Interviewer: One tyrosine of our target, the abortive infection protein AbiGI from Bacillota, sits among side chains from two helices of a 75-residue minibinder.

The target sequence is: MLDMILARKLVIHMKSIEQLVDPSGVILTRDAEESGISKYALYAFLEKNSFEKVGQGIYVSPTAWADELYILSLRCPKGVISHDEALYHYGLIDREPLQRTITVYTGYSTSRLTRGGIKVFTVKKELLGLGKIVVSTSFGHNIPMYDMDRTICDLIRNRSRFEIQDYQMALQSYIRNKNKDLNKLMGYAKAFHVDAKVREYMEVML

The starting binder is: SLLEELGLDPETATPEEIEAAMMRFAARVGLYLARSAFEDAADEYGDEDGEGYSDEDVEQLARRFSREYIEELLQ

Here is the predicted structure of the unmutated complex.
């Protein structure tokens, strides 16, 4: 009798924790804590379901299709999704990047990111937030990303970090994109002191 | 079901079998939680000491966590 009560109690805890797993299979320990779930009940659930730890307090179901950009943003909250990922998001290149890409400030310790296969760019700390917006991933998560015009400024500034085919496609696609804002582009270029270079590119390509 | 995950037939398992299986499960949970705690400590401080905790340290913490989990379930 008592043993059946204990078994049912465990099942009820598992069901309540299951509801905290988001559609992409991610669960955060802080969400369980805020819901009043004990650490023992949470870790029993994680162990039973073979969840993988992908960062402190971040666990992912082994059977789910992970939202890798969202997980990256959780692991690196000071970073902004950028460059290759942003180009693909805006449809300026037609192939998915082989590496996830992020921008952090100069002096940020990047070794864990690069060992994890992340393509990393750096900028001065005061410029990190310039052109940062919030976009939704295909799983519906909000992540920080640069807007399209900042992304093109970054493309031109970092030409050597791109394959020539992607670089050319992105610029040609941008010129044809009706949502481009050349005033924003030139403002970003001025902030990075590359406005003369960007203007020269635009005059040739228009 | 959980009983099936514990290796038990939910229609024939005895109270003694259920209790033993739950104690084994609590031991697994205690170990998992203890390992996670040491991993978090290593990440937060890096390799300041240049050495991790021993397996014996992990096992000791795991036994404490397993006991605490069982106590929580009995409440």
């Amino acid at each position: 009798m008592l043993d059946m009560i204990l078994a049912r109690k465990l099942v009820i805890h598992m069901k309540s924790i299951e509801q905290l797993v988001d559609p992409s299979g991610v669960i955060l320990t802080r969400d369980a804590e805020e819901s009043g779930i004990s650490k023992y009940a949470l870790y029993a659930f994680l162990e039973k379901n073979s969840f993988e730890k992908v960062g402190q307090g971040i666990y992912v179901s082994p059977t789910a299709w992970a939202d890798e950009l969202y997980i990256l943003s959780l692991r690196c909250p000071k970073g902004v999704i950028s460059h290759d990922e942003a180009l693909y998001h805006y449809g300026l290149i037609d192939r998915e990047p082989l590496q996830r890409t992020i921008t952090v400030y100069t002096g940020y310790s990047t070794s864990r990111l690069t060992r994890g296969g992340i393509k990393v760019f750096t900028v001065k700390k005061e410029l990190l937030g310039l052109g940062k917006i919030v976009v939704s991933t295909s799983f519906g998560h909000n992540i920080p990303m640069y807007d399209m015009d900042r992304t093109i400024c970054d493309l031109i500034r970092n030409r050597s970090r791109f394959e020539i085919q992607d670089y050319q496609m992105a610029l040609q696609s941008y010129i044809r994109n009706k949502n481009k804002d050349l005033n924003k582009l030139m403002g970003y270029a001025k902030a990075f002191h590359v406005d003369a270079k960007v203007r020269e590119y635009m005059e040739v390509m228009l | 079901s959980l009983l099936e995950e514990l290796g038990l037939d939910p229609e024939t398992a005895t109270p003694e079998e259920i209790e033993a299986a739950m104690m084994r499960f609590a031991a697994r949970v205690g170990l998992y939680l203890a390992r996670s705690a040491f991993e978090d400590a290593a990440d937060e401080y890096g390799d300041e000491d240049g050495e991790g905790y021993s397996d014996e340290d992990v096992e000791q913490l795991a036994r404490r966590f397993s006991r605490e989990y069982i106590e929580e379930l009995l409440q």

How do they meet?

Designer: That tyrosine is the target's Tyr40, met by the binder's second and third helices. The second helix also runs past target Tyr43, Glu47 and Lys53, while the first rests on target Leu10 and Val11. All structures and effects on binding here are computed predictions rather than measurements. Each trial is compared with the parent sequence, meaning the best design so far.

Interviewer: What happens with arginine in place of Tyr45, in the binder's second helix?

Designer: The modelled interface improves, and Arg45 joins the parent sequence. Neither side chain holds a steady contact with the target, so the cause is unclear. Elsewhere, binder Glu44 gains a hydrogen bond to target Gln56, binder Tyr32 meets target Tyr59, and binder Phe25 leaves target Met14.

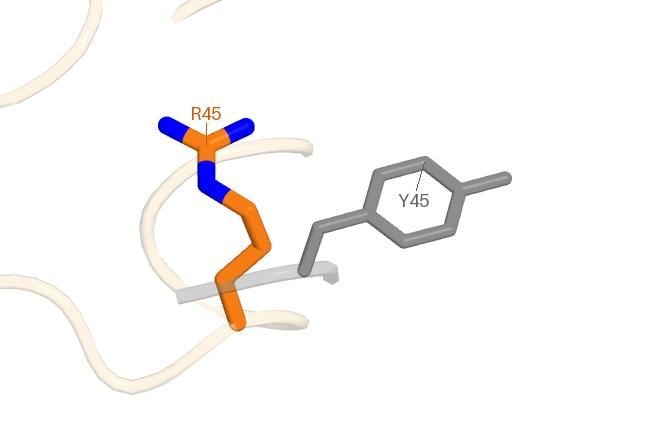
Arginine (orange) in place of Tyr45 (gray), with no target residue (otherwise blue) near enough to draw. Throughout, dashed lines are the polar contacts of just the one model drawn; some don't hold up in repeat predictions, and the text doesn't count them.

Interviewer: And tyrosine in place of nearby Asp43?

Designer: It ranks about the same, so Asp43 stays. Both residues lie against target Arg112. Tyrosine adds hydrogen bonds to it, and binder Ser36 gains one to target Tyr43, without evident benefit.

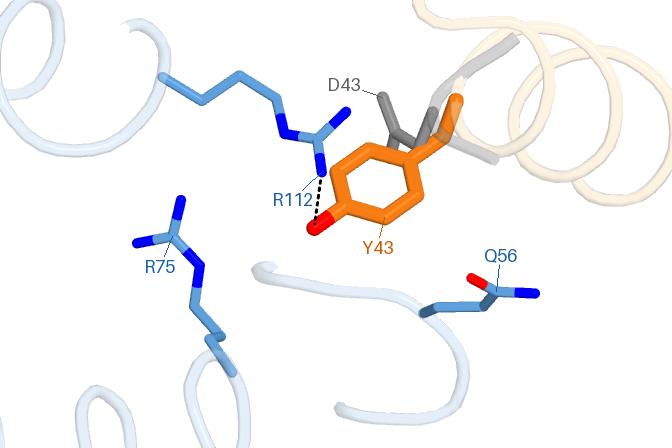
Tyrosine in place of Asp43, with target Gln56, Arg75 and Arg112.

Interviewer: In the first helix, what about tyrosine in place of Leu2?

Designer: Predicted binding is essentially unchanged, and leucine remains. The larger ring keeps leucine's contacts with target Ala7 and Val11 and extends to Met4 and Arg8, but that reach seems unnecessary.

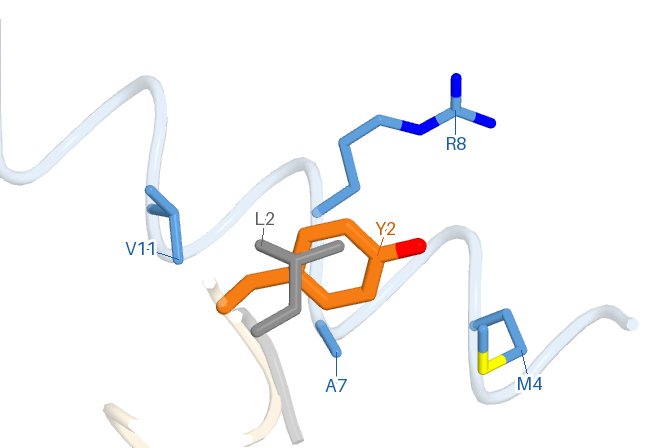
Tyrosine in place of Leu2, with target Met4, Ala7, Arg8 and Val11.

Interviewer: How does isoleucine in place of Val29 fare?

Designer: It ranks level with the parent sequence and is not kept. From the second helix, it adds target Glu47 to valine's contacts with Tyr43 and Ala44. Losses nearby, including binder Tyr32's hydrogen bond to the backbone of target Phe51, may offset that.

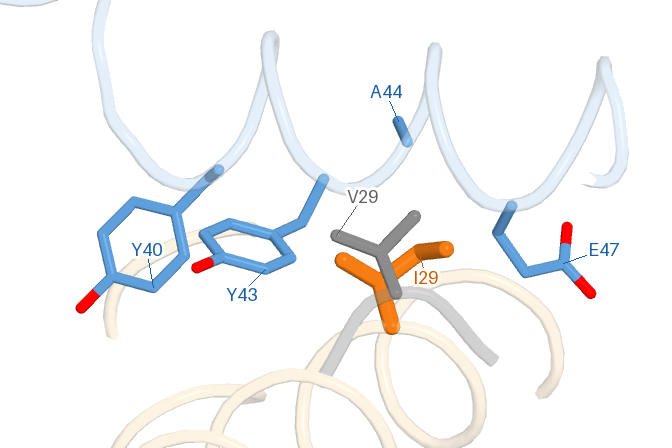
Isoleucine in place of Val29, with target Tyr40, Tyr43, Ala44 and Glu47.

Interviewer: Suppose a trial combines glutamate in place of Arg28 with leucine in place of Tyr69?

Designer: That is a far poorer predicted binder, and both are dropped. Binder Arg28 forms a salt bridge with target Glu47, whereas glutamate puts two negative charges together. In the third helix, leucine keeps tyrosine's contact with target Tyr40 but misses Ala44. Repulsion and lost packing could both contribute, and this trial cannot separate them.

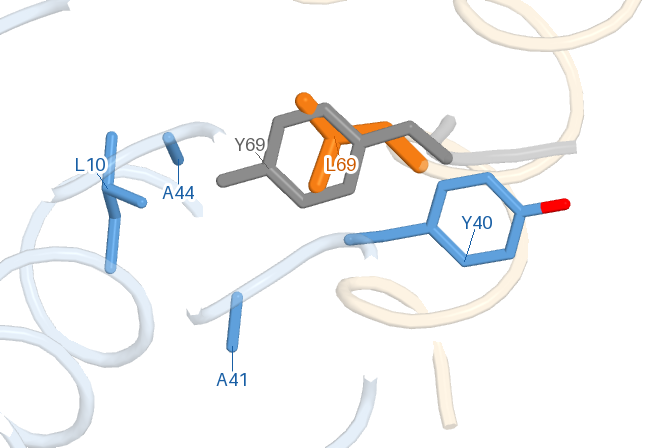
Leucine in place of Tyr69, with target Leu10, Tyr40, Ala41 and Ala44.

Interviewer: Near the binder's tail, what does glycine in place of Leu74 do?

Designer: The ranking hardly moves, and Leu74 stays. Leucine nestles against target Leu2 and Leu6, while glycine only grazes Leu6, suggesting that this hydrophobic contact is dispensable.

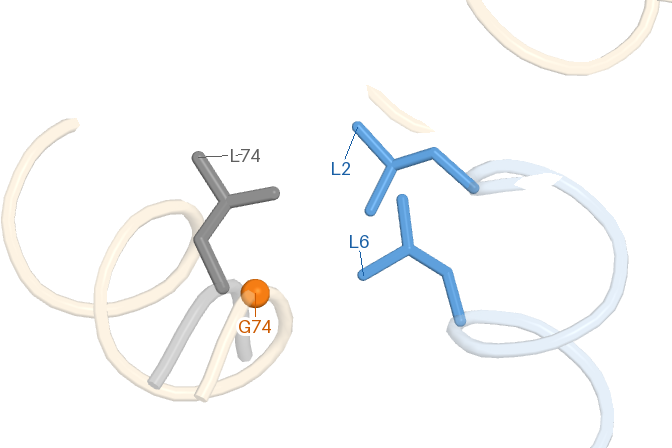
Glycine in place of Leu74, with target Leu2 and Leu6.

Interviewer: What about alanine in place of Glu48, with arginine in place of Glu68?

Designer: The modelled interface holds steady, and neither is adopted. Alanine removes the binder loop's salt bridge to target Arg115. Arginine still lies against target Tyr40 but lacks glutamate's hydrogen bond to it. In this combination, neither bond looks essential.

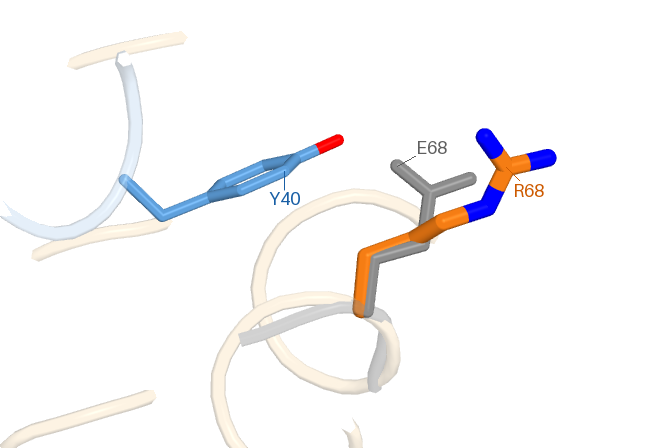
Arginine in place of Glu68, with target Tyr40.

Interviewer: And arginine in place of Pro15, where the second helix begins?

Designer: It ranks much the same, so proline remains. Proline only brushes target Asp3, and arginine brushes Met1 and Asp3 without forming the salt bridge its charge might suggest.

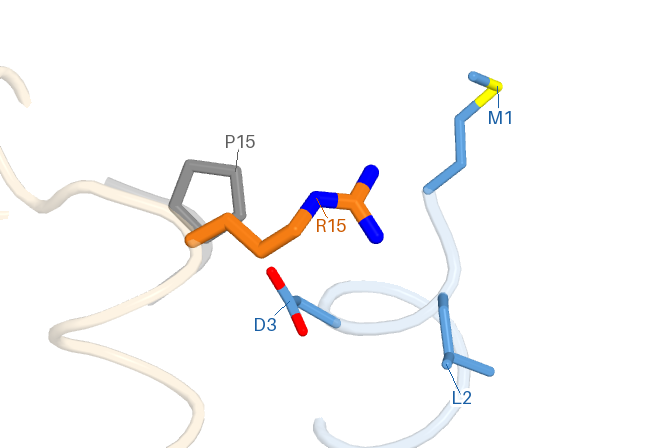
Arginine in place of Pro15, with target Met1, Leu2 and Asp3.

Interviewer: What comes of tyrosine in place of Phe65, in the third helix?

Designer: It is a comparable predicted binder and is set aside. Either ring rests on target Tyr40, and the added hydroxyl gains no bond to the target.

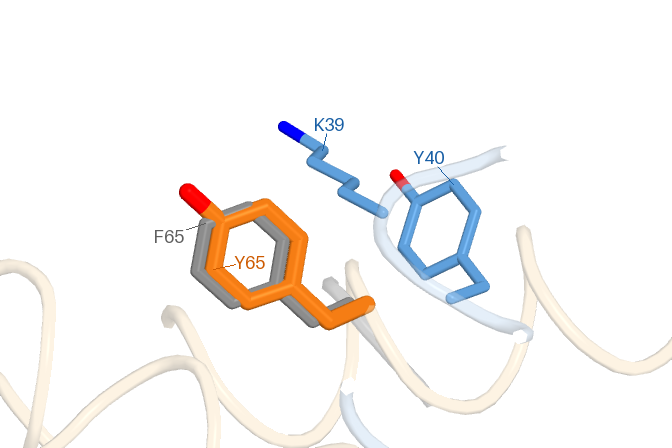
Tyrosine in place of Phe65, with target Lys39 and Tyr40.

Interviewer: And aspartate in place of Glu44?

Designer: There is no real change in rank, and Glu44 stays. The shorter acid loses the hydrogen bond to target Gln56 and scarcely reaches it, so that bond probably contributes little.

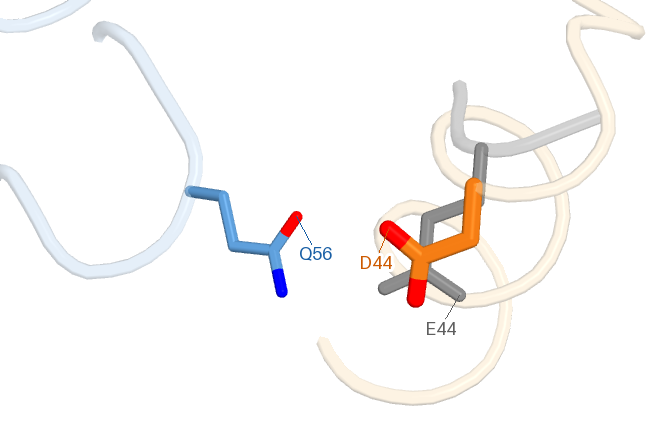
Aspartate in place of Glu44, with target Gln56.

Interviewer: What does phenylalanine in place of Glu68 do?

Designer: The modelled interface deteriorates, so glutamate is retained. Phenylalanine touches target Tyr40 without the hydrogen bond, and binder Glu72 loses its contact with that ring. The earlier arginine variant also lacks the bond yet holds its rank, so the likelier lesson is that this position prefers a flexible, polar side chain.

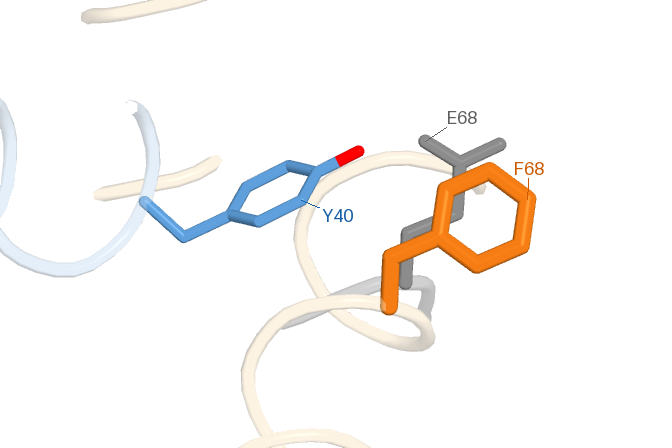
Phenylalanine in place of Glu68, with target Tyr40.

Interviewer: How about glutamate in place of both Arg28 and Asp40?

Designer: The design ranks far lower and is discarded. In the parent sequence, these residues form salt bridges with target Glu47 and Lys53, respectively. The variant cannot be placed reliably on the target, so its contacts are unknown. Both steep declines share glutamate at position 28, which makes it a suspect, though it is never tested alone.

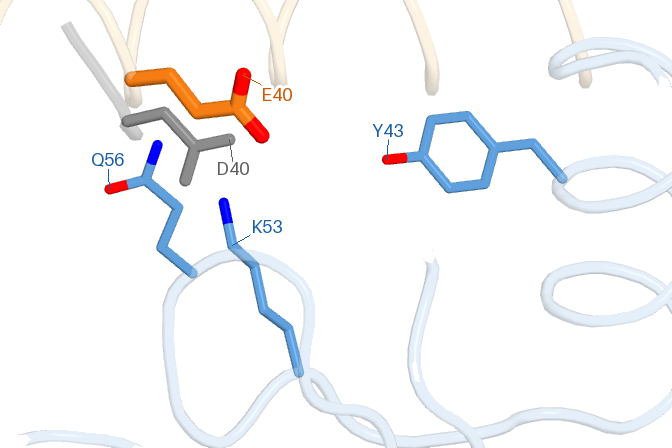
Glutamate in place of Asp40, with target Tyr43, Lys53 and Gln56.

Interviewer: And valine in place of Ile18, early in the second helix?

Designer: Predicted binding stays about level, and isoleucine remains. Both touch target Asp3, so the smaller side chain appears sufficient.

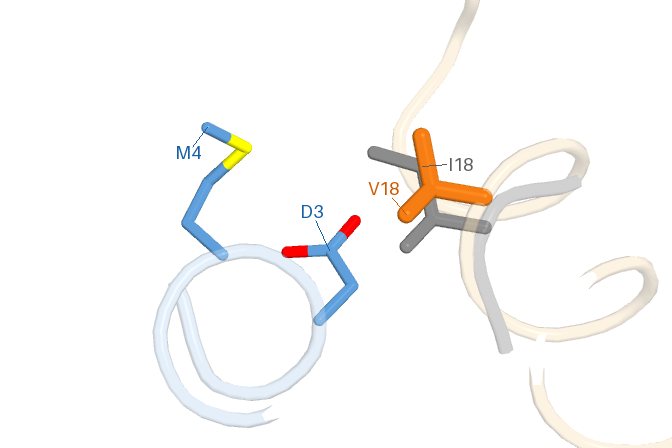
Valine in place of Ile18, with target Asp3 and Met4.

Interviewer: What follows from isoleucine in place of Leu2, plus leucine in place of Asp47?

Designer: This is a better predicted binder, and both mutations enter the parent sequence. Isoleucine adds target Leu10 to the hydrophobic contacts with Ala7 and Val11. In the binder's loop, where aspartate has no lasting target contact, Leu47 gains a backbone hydrogen bond with target Arg112. Either mutation, or both, could be responsible.

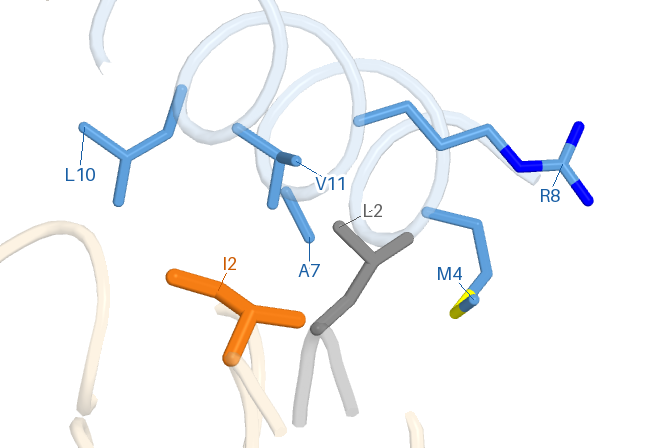
Isoleucine in place of Leu2, with target Ala7, Leu10 and Val11.

Interviewer: Then valine in place of that Ile2?

Designer: It ranks about equally, and Ile2 stays. Valine keeps target Ala7 and Val11 but loses Leu10, which suggests that the Leu10 contact alone does not explain the preceding gain.

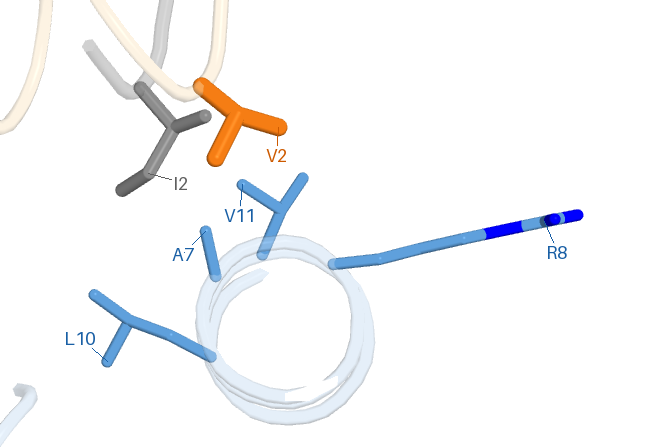
Valine in place of Ile2, with target Ala7, Arg8, Leu10 and Val11.

Interviewer: Midway along the second helix, what about methionine in place of Tyr32?

Designer: The design ranks higher, and Met32 is carried forward. Methionine gives up the hydrogen bond to the backbone of target Phe51, keeps contact with Tyr43, Leu46 and Glu47, and adds Tyr59. Its flexible, nonpolar chain may fit this largely hydrophobic patch better than a rigid ring.

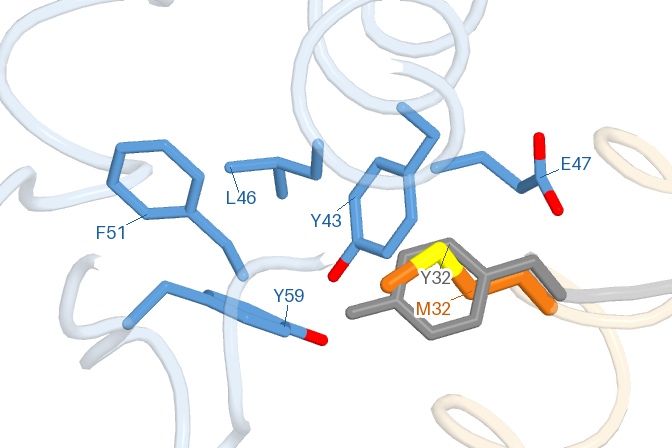
Methionine in place of Tyr32, with target Tyr43, Leu46, Glu47, Phe51 and Tyr59.

Interviewer: And phenylalanine in place of Gly46, together with histidine in place of Phe65?

Designer: The modelled interface is about as good as before, so neither is kept. In the loop, glycine skims target Arg112, whereas phenylalanine leans on target Ser109. Histidine preserves the contact with target Tyr40 and adds a hydrogen bond, but the pair brings no net gain.

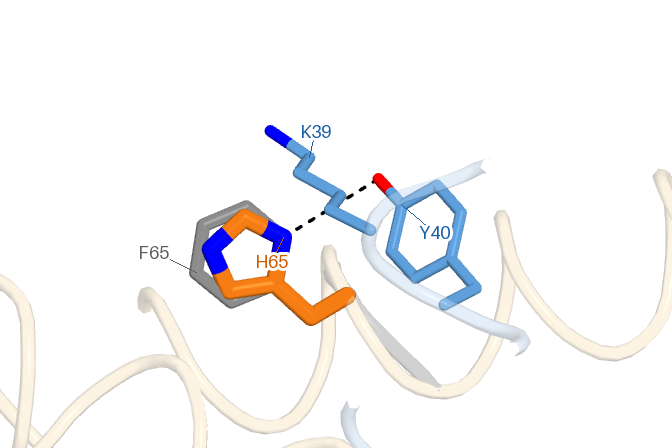
Histidine in place of Phe65, with target Lys39 and Tyr40.

Interviewer: What about phenylalanine in place of Ile2, with arginine in place of Met23?

Designer: The rank is similar, and the parent sequence stands. Phenylalanine keeps target Ala7 and Leu10 but loses Val11, while binder Glu5 parts from target Lys48. Neither residue at position 23 engages the target steadily.

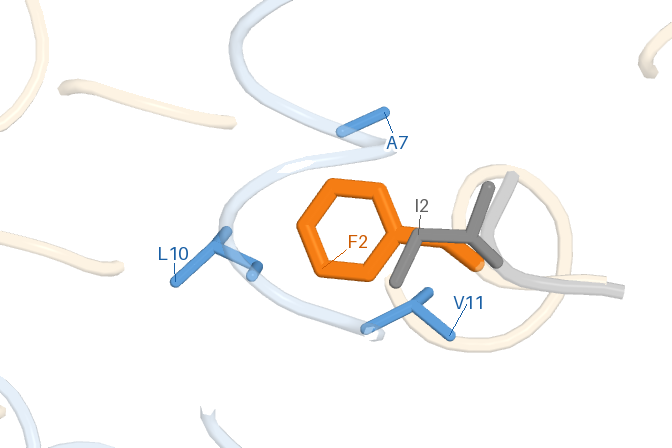
Phenylalanine in place of Ile2, with target Ala7, Leu10 and Val11.

Interviewer: Which design is best overall?

Designer: The one with isoleucine in place of Leu2, methionine in place of Tyr32, arginine in place of Tyr45 and leucine in place of Asp47. It ranks far higher than the start, and its interface is predicted with confidence.

Its sequence is: SILEELGLDPETATPEEIEAAMMRFAARVGLMLARSAFEDAADERGLEDGEGYSDEDVEQLARRFSREYIEELLQ

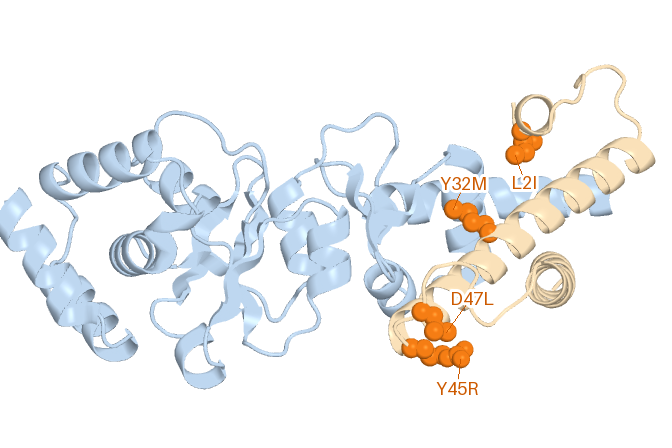
The whole final complex, with the target pale blue, the binder pale orange and side chains that differ from the start as orange spheres.

Interviewer: So what does this target want from a binder?

Designer: The predictions favor a nonpolar face on the second helix, with binder Phe25, Val29, Met32 and Leu33 covering the target helix around Tyr43 and Ala44, and methionine preferred to tyrosine at 32. Complementary charges flank it: binder Arg28 pairs with target Glu47, and binder Glu39 and Asp40 with target Lys53. Around target Tyr40, the best model has rings at binder positions 65 and 69 and a flexible, polar residue at 68.

The predictions also favor binder Arg45 and the pairing of Ile2 with Leu47, for less certain reasons, although position 2 tolerates several hydrophobic side chains. They argue against phenylalanine at 68, and against glutamate at 28 combined with either leucine at 69 or glutamate at 40. Extra contacts at the edges often leave predicted binding where it is.